An arginine sits at the end of the last strand of our target, a universal stress protein from Rhabdothermincola, offering a partner both a long charged side chain and a stretch of backbone. We began with a 63-residue minibinder modelled against that strand.

The target: MNRVIVGVDGSDGSRAALRWAASEAERWGAPLVAVWAWEFSPLIVATNAPTEIEELSQAVAQRLRETLVEELGEDGADRVEAHVVEGTPVRALLDQAGADDLIVVGSRGYGGFKGALLGSVSQQVVHYAPCPVTVVRAAGR

The starting binder: MAEYILSKEDAIELAFEVFDKLDYEGTMTVAPLKDGKMEISFRPDSDEDEEILIKEIYLKVIQ

Predicted structure:
Amino acid sequence: MNRVIVGVDGSDGSRAALRWAASEAERWGAPLVAVWAWEFSPLIVATNAPTEIEELSQAVAQRLRETLVEELGEDGADRVEAHVVEGTPVRALLDQAGADDLIVVGSRGYGGFKGALLGSVSQQVVHYAPCPVTVVRAAGR
Amino acid sequence: MAEYILSKEDAIELAFEVFDKLDYEGTMTVAPLKDGKMEISFRPDSDEDEEILIKEIYLKVIQ
């Protein structure tokens, strides 16, 4: 196992996945990589100055940092390689991962459509990943 | 160990259905194998005596 790669979006499901991934990475002595995917609509991009778009991107990066600190503490967050990626969550995770990695996702997050079941992100990642995918379910579903 | 002939999509859908019905805090891991097969494992978080042993199921996926 080369790296542990976890999808994070601030939801309870992604936070559970983050905690599991951090524990797994530590167990194997593997680097932990956190990926937060974001998109702006074409309208938002068209109606904002480049400087304002940069500020929004930096706000997303700060949100990821805050999430890492809340779940892992300052020291834990400092050990995470954090990426903010423009695009869909599925593409961001699949583009990051190679065959020797482990992808970790929550059972719910990124707009899950099946009530108590897993969201489309987790199914698509499982379907297309070049490596093992672990889906995490925590209390409260 | 049992082998079943399912499409990849059907095998994944079945895996998620099983995970939901097991209804525990824990994980499901799907690992790709050579020849289009996959390994699916289910693991509860708890180390308590109530841990349910979950057998690995190897599914043969028809492309």

Every structure and effect you will hear about was computed, with predicted complexes judged at their interface, and nothing was measured.

At the outset, the binder's second strand paired with the target from Val133 to Arg137, while its first helix lay against the target helix bearing Val126 and His127. Each mutant was compared with the template, meaning the best design up to that point. All mutations were in the binder.

## Position 24

We started with p.Tyr24Phe, in the loop leading into the binder's second strand. Tyr24 made a backbone hydrogen bond to the target's Arg137. This variant was no different from the template in predicted binding, so the template stayed. Phenylalanine kept the bond, which makes sense for an interaction that never involved the hydroxyl.

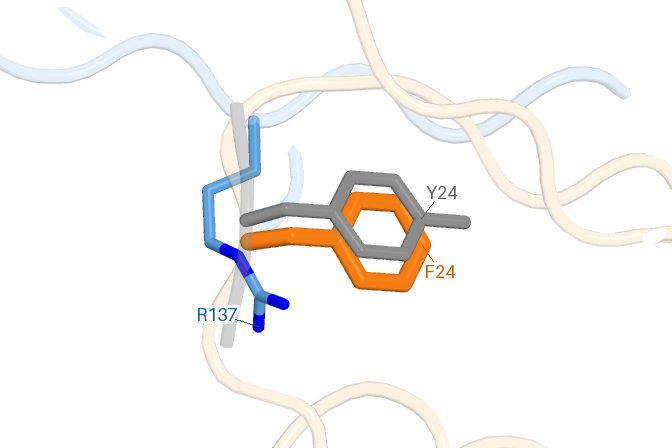
The mutation p.Tyr24Phe beside target Arg137, with the old side chain gray, the new one orange and the target blue. Each close-up shows one of several predicted models, with close polar atoms joined by dashes; the discussion ignores those that don't recur across predictions.

## Position 20

In the binder's first helix, p.Asp20Ser replaced an aspartate that only grazed the target's Arg137. The mutant was classed as affinity-preserving in the prediction and was not retained. Serine rested against the target's Leu117 instead. The acid had apparently contributed little.

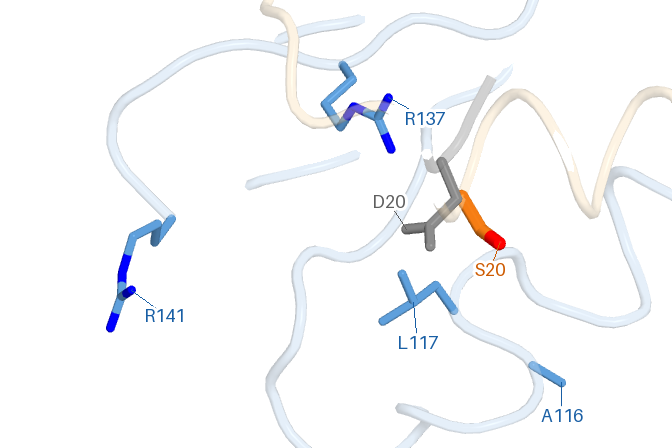
The mutation p.Asp20Ser with target Ala116, Leu117, Arg137 and Arg141.

## Position 26

Next came p.Gly26Tyr, at a strand glycine whose backbone bonded to that of the target's Arg137. What it did to predicted binding was leave it about as it was, and glycine stayed. Tyrosine merely brushed Arg137, and binder Tyr24 lost its bond to that residue too. But binder Leu22 gained one, and Tyr24 reached the target's Ala139, so the rearranged loop may have compensated.

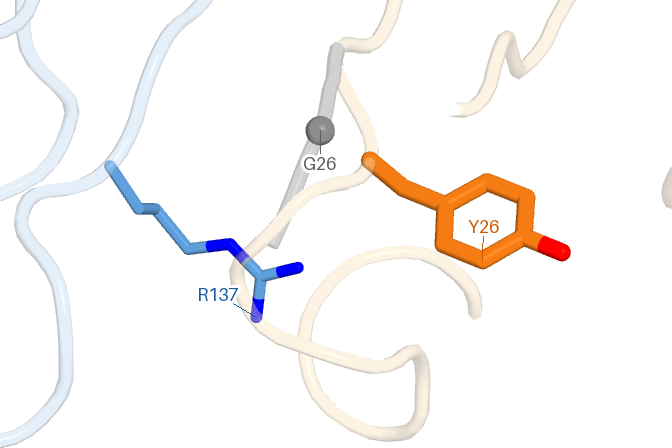
The mutation p.Gly26Tyr beside target Arg137.

## Position 19

With p.Phe19Lys, we changed a helix residue that lay against the target's Val135 and Arg137 and bonded to Arg137 through its backbone. The lysine variant was modelled as binding about as well as the template, which stood. Lysine hydrogen-bonded to the target's Ser122, and binder Leu22 picked up Arg137, while Ile12 and Phe16 both came away from the target's Val126. Polar gains seem to have balanced nonpolar losses.

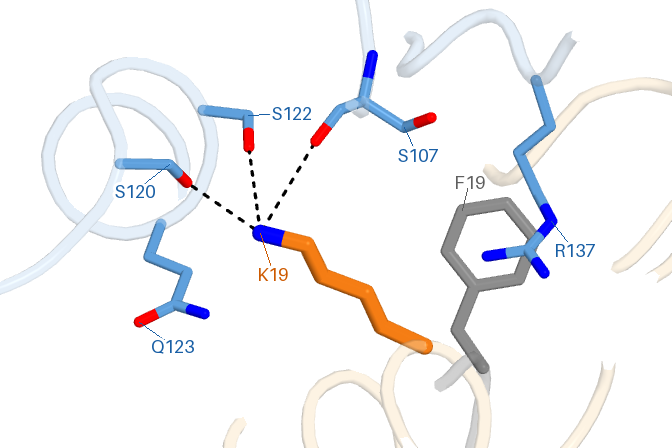
The mutation p.Phe19Lys, with the old binder laid onto the new pose, near target Ser107, Ser120, Ser122, Gln123 and Arg137.

## Position 25

The loop mutation p.Glu25His replaced a glutamate lying along the target's Ala138 and Ala139. The prediction marked it as affinity-lowering, and it was dropped. Histidine found no lasting contact. Perhaps a shorter, stiffer side chain could not follow the target's tail as glutamate had.

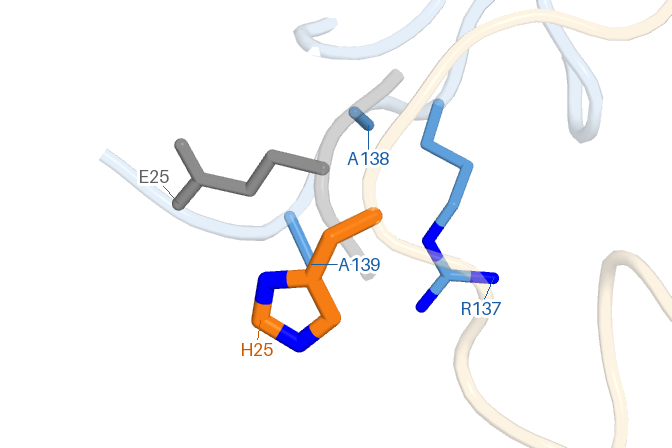
The mutation p.Glu25His with target Arg137, Ala138 and Ala139.

## Position 29

On the pairing strand, p.Thr29Ile altered a threonine hydrogen-bonded to the target's Thr134. Its effect on predicted binding was to weaken it, so threonine stayed. Isoleucine made only glancing contact with the target's Val133 and Thr134. Both side chains are branched and suit a strand, which points to the missing hydroxyl as the likely cost.

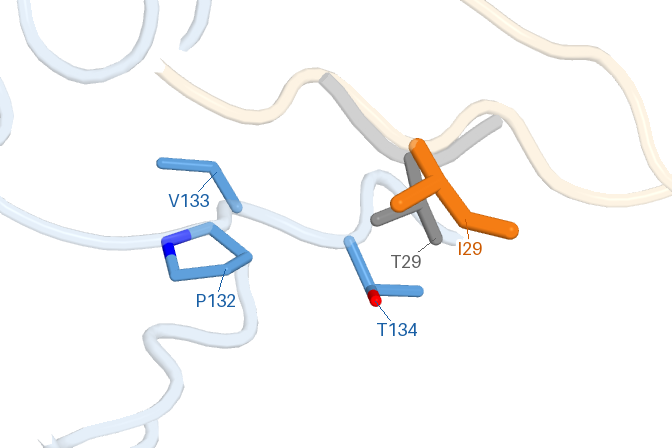
The mutation p.Thr29Ile with target Pro132, Val133 and Thr134.

## Position 16

Back in the helix, p.Phe16Leu removed a ring touching the target's Ser122, Gln123, Val126 and Val135. This variant was computed to bind much like the template and was not adopted. Leucine kept only Gln123. The contacts don't explain so little change, though evidently an aromatic ring was dispensable here.

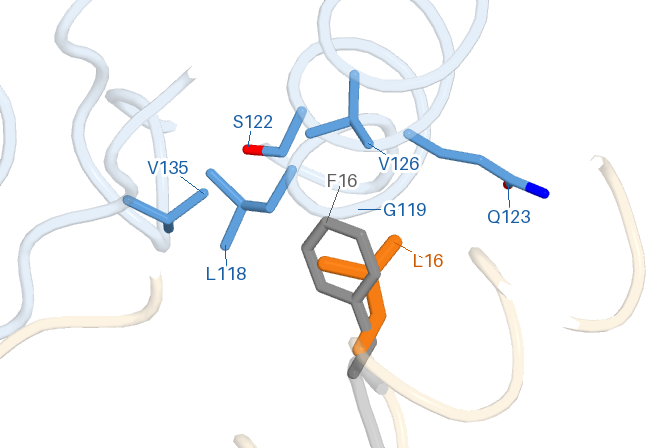
The mutation p.Phe16Leu with target Leu118, Ser122, Gln123, Val126 and Val135.

## Position 27

Then p.Thr27Ser trimmed a strand residue nestled against the target's Trp20, Thr134 and Val136. It came out as affinity-preserving in the model, leaving the template unchanged. Serine held only Val136. A small side chain with a hydroxyl may have been enough, even without threonine's methyl group.

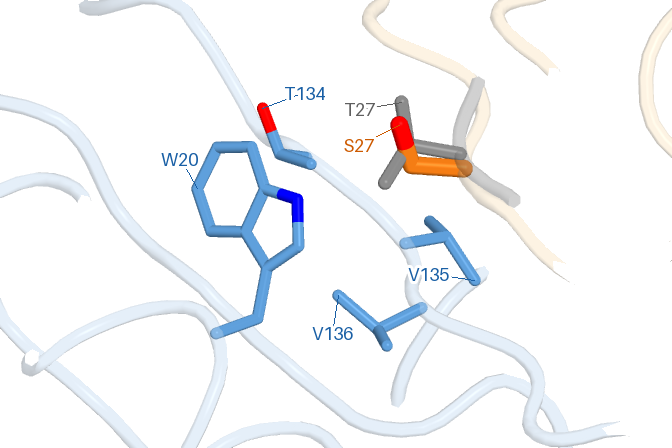
The mutation p.Thr27Ser with target Trp20, Thr134, Val135 and Val136.

## Position 32

At the far end of that strand, p.Pro32Lys replaced a proline seated against the target's Cys131 and Pro132. The change weakened predicted binding and was discarded. Lysine left those residues and bonded to the backbone of the target's His127. A bond from a flexible side chain was probably poor payment for the fit of a compact, rigid ring.

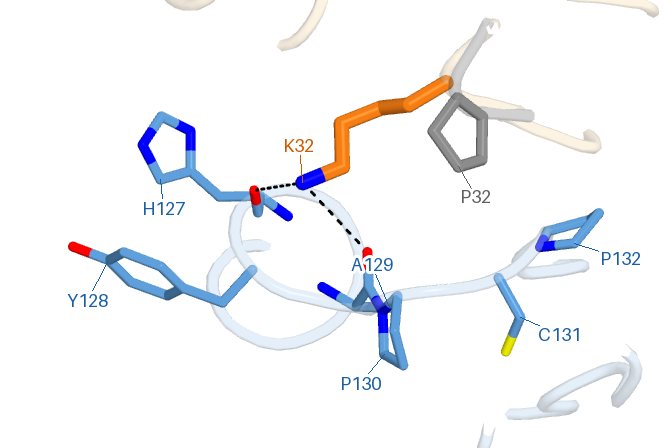
The mutation p.Pro32Lys with target His127, Pro130, Cys131 and Pro132.

## Position 40

In the binder's third strand, p.Ile40Val shortened a residue that had no consistent contact with the target. This variant was a stronger predicted binder, and it became the template. Valine made no consistent contact either, so the interface offers no direct explanation. One possibility is that the smaller side chain let the binder's own fold settle differently.

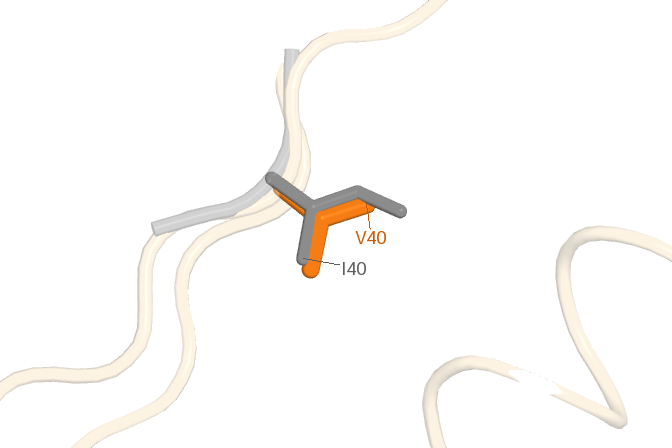
The mutation p.Ile40Val, with no target residue close enough to be drawn.

## Position 19 again

With Val40 in place, p.Phe19Met returned to the ring that lay against the target's Val135 and Arg137. It was classed as affinity-enhancing in the prediction, and the template now carried both mutations.

Methionine kept the contact and backbone bond with Arg137 and reached the target's Leu118. Nearby, binder Phe16 also met Leu118, Leu22 bonded to Arg137, and Met28 closed onto Val135, although some contact with the target's His127 and Ser122 was lost. A flexible nonpolar chain plausibly fitted this greasy patch better than a rigid ring, and lysine, flexible but charged, had brought no such gain.

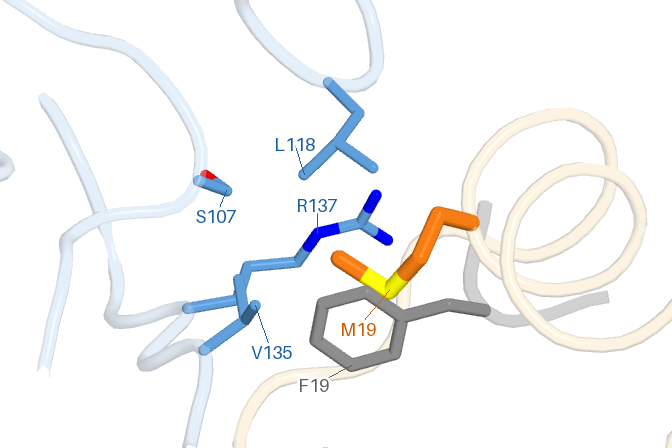
The mutation p.Phe19Met with target Ser107, Leu118, Val135 and Arg137.

## Position 25 again

In this template, the glutamate removed by p.Glu25Gly lay along the target's Ala138 and Ala139 and also bonded to the Ala139 backbone. What the mutation did to predicted binding was weaken it greatly, and it was rejected. Glycine only skimmed Arg137 through Ala139, and restored helix contacts with His127 and Ser122 did not compensate. Like histidine, it seemed unable to hold the target's tail, and it may also have loosened the loop.

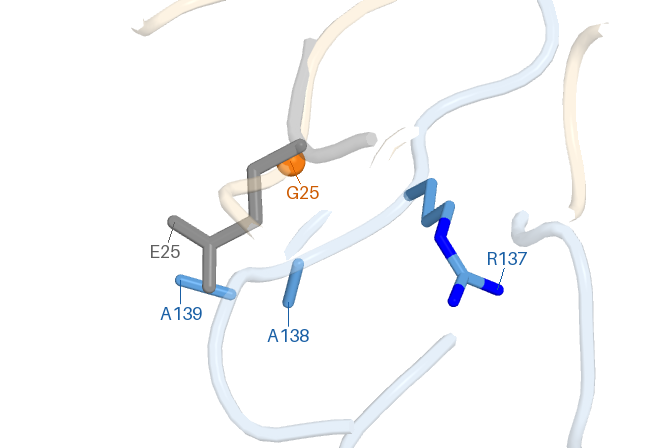
The mutation p.Glu25Gly with target Arg137, Ala138 and Ala139.

## Position 27 again

With p.Thr27Glu, an acid replaced the threonine beside the target's Trp20, Thr134 and Val136. This variant was a far weaker predicted binder than the template, which we kept. Glutamate still touched Trp20 and Thr134 but lost Val136, and binder Leu22 and Glu25 lost their hydrogen bonds to the target. A long, charged side chain probably suited this largely nonpolar spot badly and disturbed the adjoining loop.

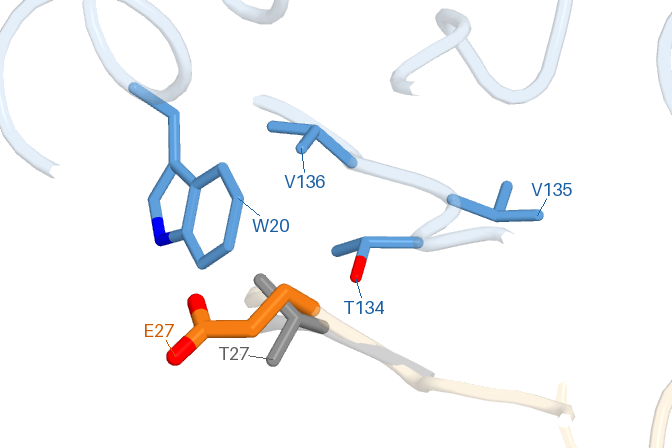
The mutation p.Thr27Glu with target Trp20, Thr134, Val135 and Val136.

## Position 30

The mutation p.Val30Trp enlarged a strand residue that touched the target's Val126 and paired with the backbone of Val133. The model marked it as strongly affinity-lowering, so valine stayed. Tryptophan preserved both interactions and even added the target's Val135. The contacts alone don't account for the loss, but the bulky ring may have crowded the junction of strand and helix.

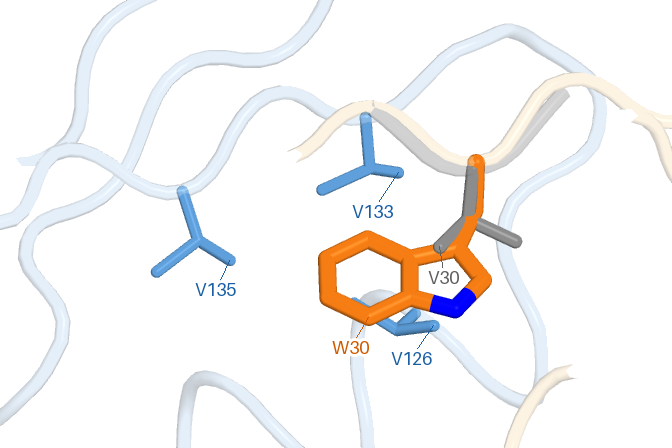
The mutation p.Val30Trp with target Val126, Val133 and Val135.

## Position 23

In the loop, p.Asp23Trp replaced an aspartate that, in this template, formed a salt bridge with the target's Arg137. It left predicted binding essentially as it was and was not carried forward. Tryptophan lay against the target's Ala116 and Arg137, while binder Ile12 shifted from Val126 to His127. Aromatic rings often sit well against arginine, which may have made up for the lost charge pair.

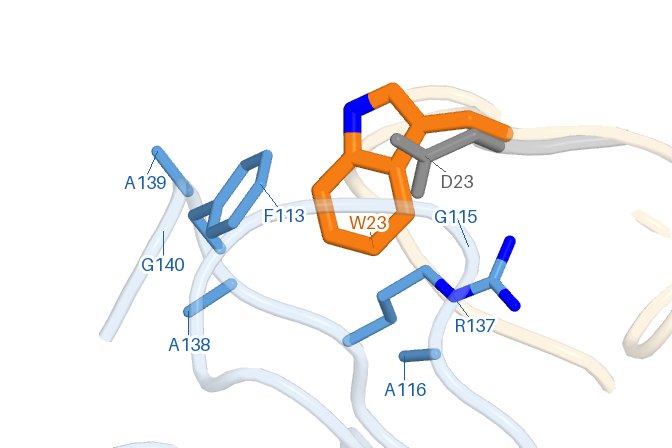
The mutation p.Asp23Trp with target Phe113, Ala116, Arg137 and Ala139.

## Position 30 again

With p.Val30Leu, we revisited the valine that met the target's Val126 and Val133. The leucine variant was a weaker predicted binder, and the template stood. Leucine kept the local interactions and the binder's helix regained contact with His127, but Glu25 lost Ala138 and its bond to Ala139. Alongside tryptophan, this suggests that extra bulk here unsettled the fit, and valine's natural preference for strands may have mattered too.

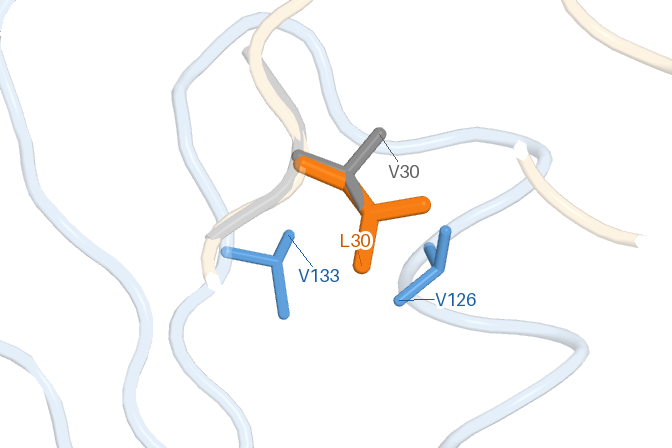
The mutation p.Val30Leu with target Val126 and Val133.

## Another substitution at position 27

Next, p.Thr27Ala cut back the threonine facing the target's Trp20, Thr134 and Val136. It was classed as affinity-lowering in the prediction and set aside. Alanine touched only Trp20, and binder Met19 and Leu22 lost contacts with the target's Arg137. Serine had been tolerated, albeit in an earlier template, so a hydroxyl on a small side chain may matter, though no hydrogen bond from it was seen.

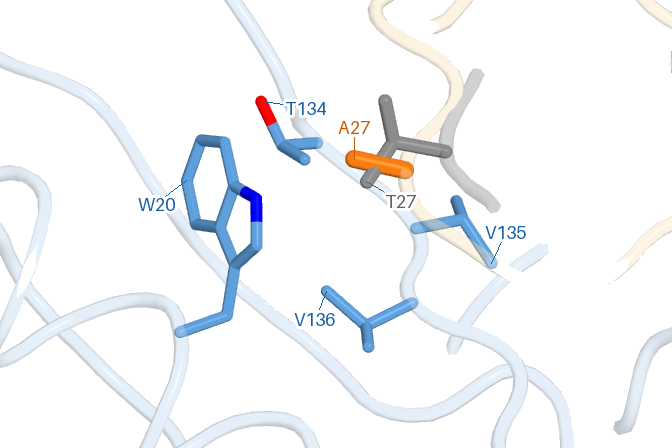
The mutation p.Thr27Ala with target Trp20, Thr134, Val135 and Val136.

## Position 28

The mutation p.Met28Ile changed a strand residue that both paired with the backbone of the target's Val135 and leaned against it. Its computed effect was to weaken binding, so methionine stayed. Isoleucine kept the backbone bond but lost the packing, while binder Met19 and Glu25 loosened their hold on Arg137 through Ala139. The shorter, branched side chain probably could not reach as methionine had.

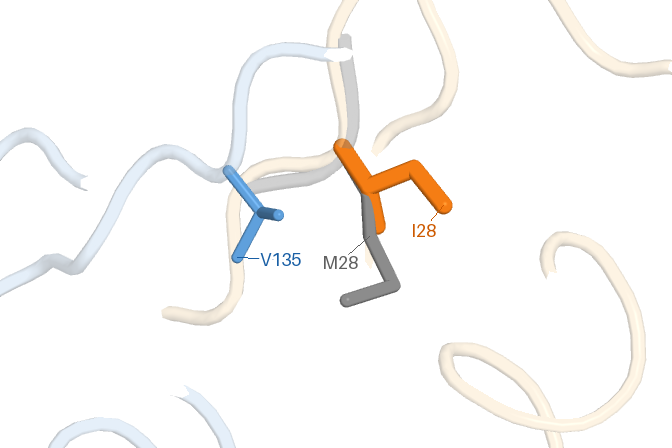
The mutation p.Met28Ile beside target Val135.

## The design and its target

The best design overall was p.Phe19Met+p.Ile40Val. Its predicted binding was far better than that of the starting binder, and its interface was modelled with confidence.

The final binder: MAEYILSKEDAIELAFEVMDKLDYEGTMTVAPLKDGKMEVSFRPDSDEDEEILIKEIYLKVIQ

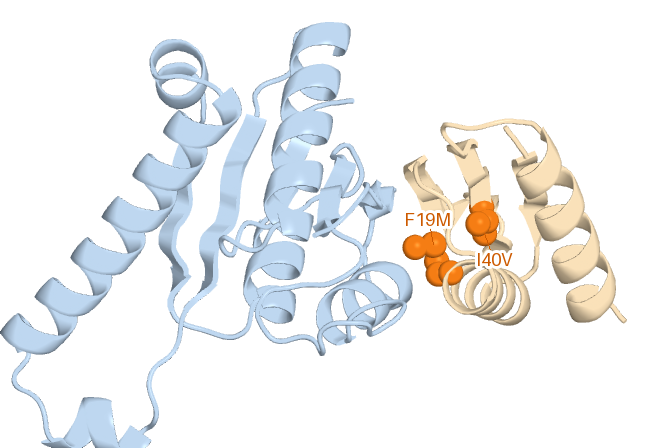
The whole final complex, with the target pale blue, the binder pale orange and the side chains that differ from the start as orange spheres.

So what did this target want? The predictions favored a paired strand, with binder Gly26, Met28 and Val30 bonding to the backbones of target Arg137, Val135 and Val133. Along that strand, they favored a small hydroxyl-bearing residue at 27, methionine at 28, threonine at 29 to bond with target Thr134, and compact valine at 30. At its ends, they favored Glu25 against the target's Ala138 and Ala139, and Pro32 against its Cys131 and Pro132.

Off the strand, the models preferred flexible, nonpolar methionine at binder position 19, beside the target's Leu118 and Arg137, and valine at 40 for reasons the contacts did not reveal. Positions 16, 20, 23, 24 and 26 each tolerated the substitution tried. What the predictions disfavored was an acid or alanine at 27, isoleucine at 28 or 29, extra bulk at 30, and giving up the glutamate at 25 or the proline at 32.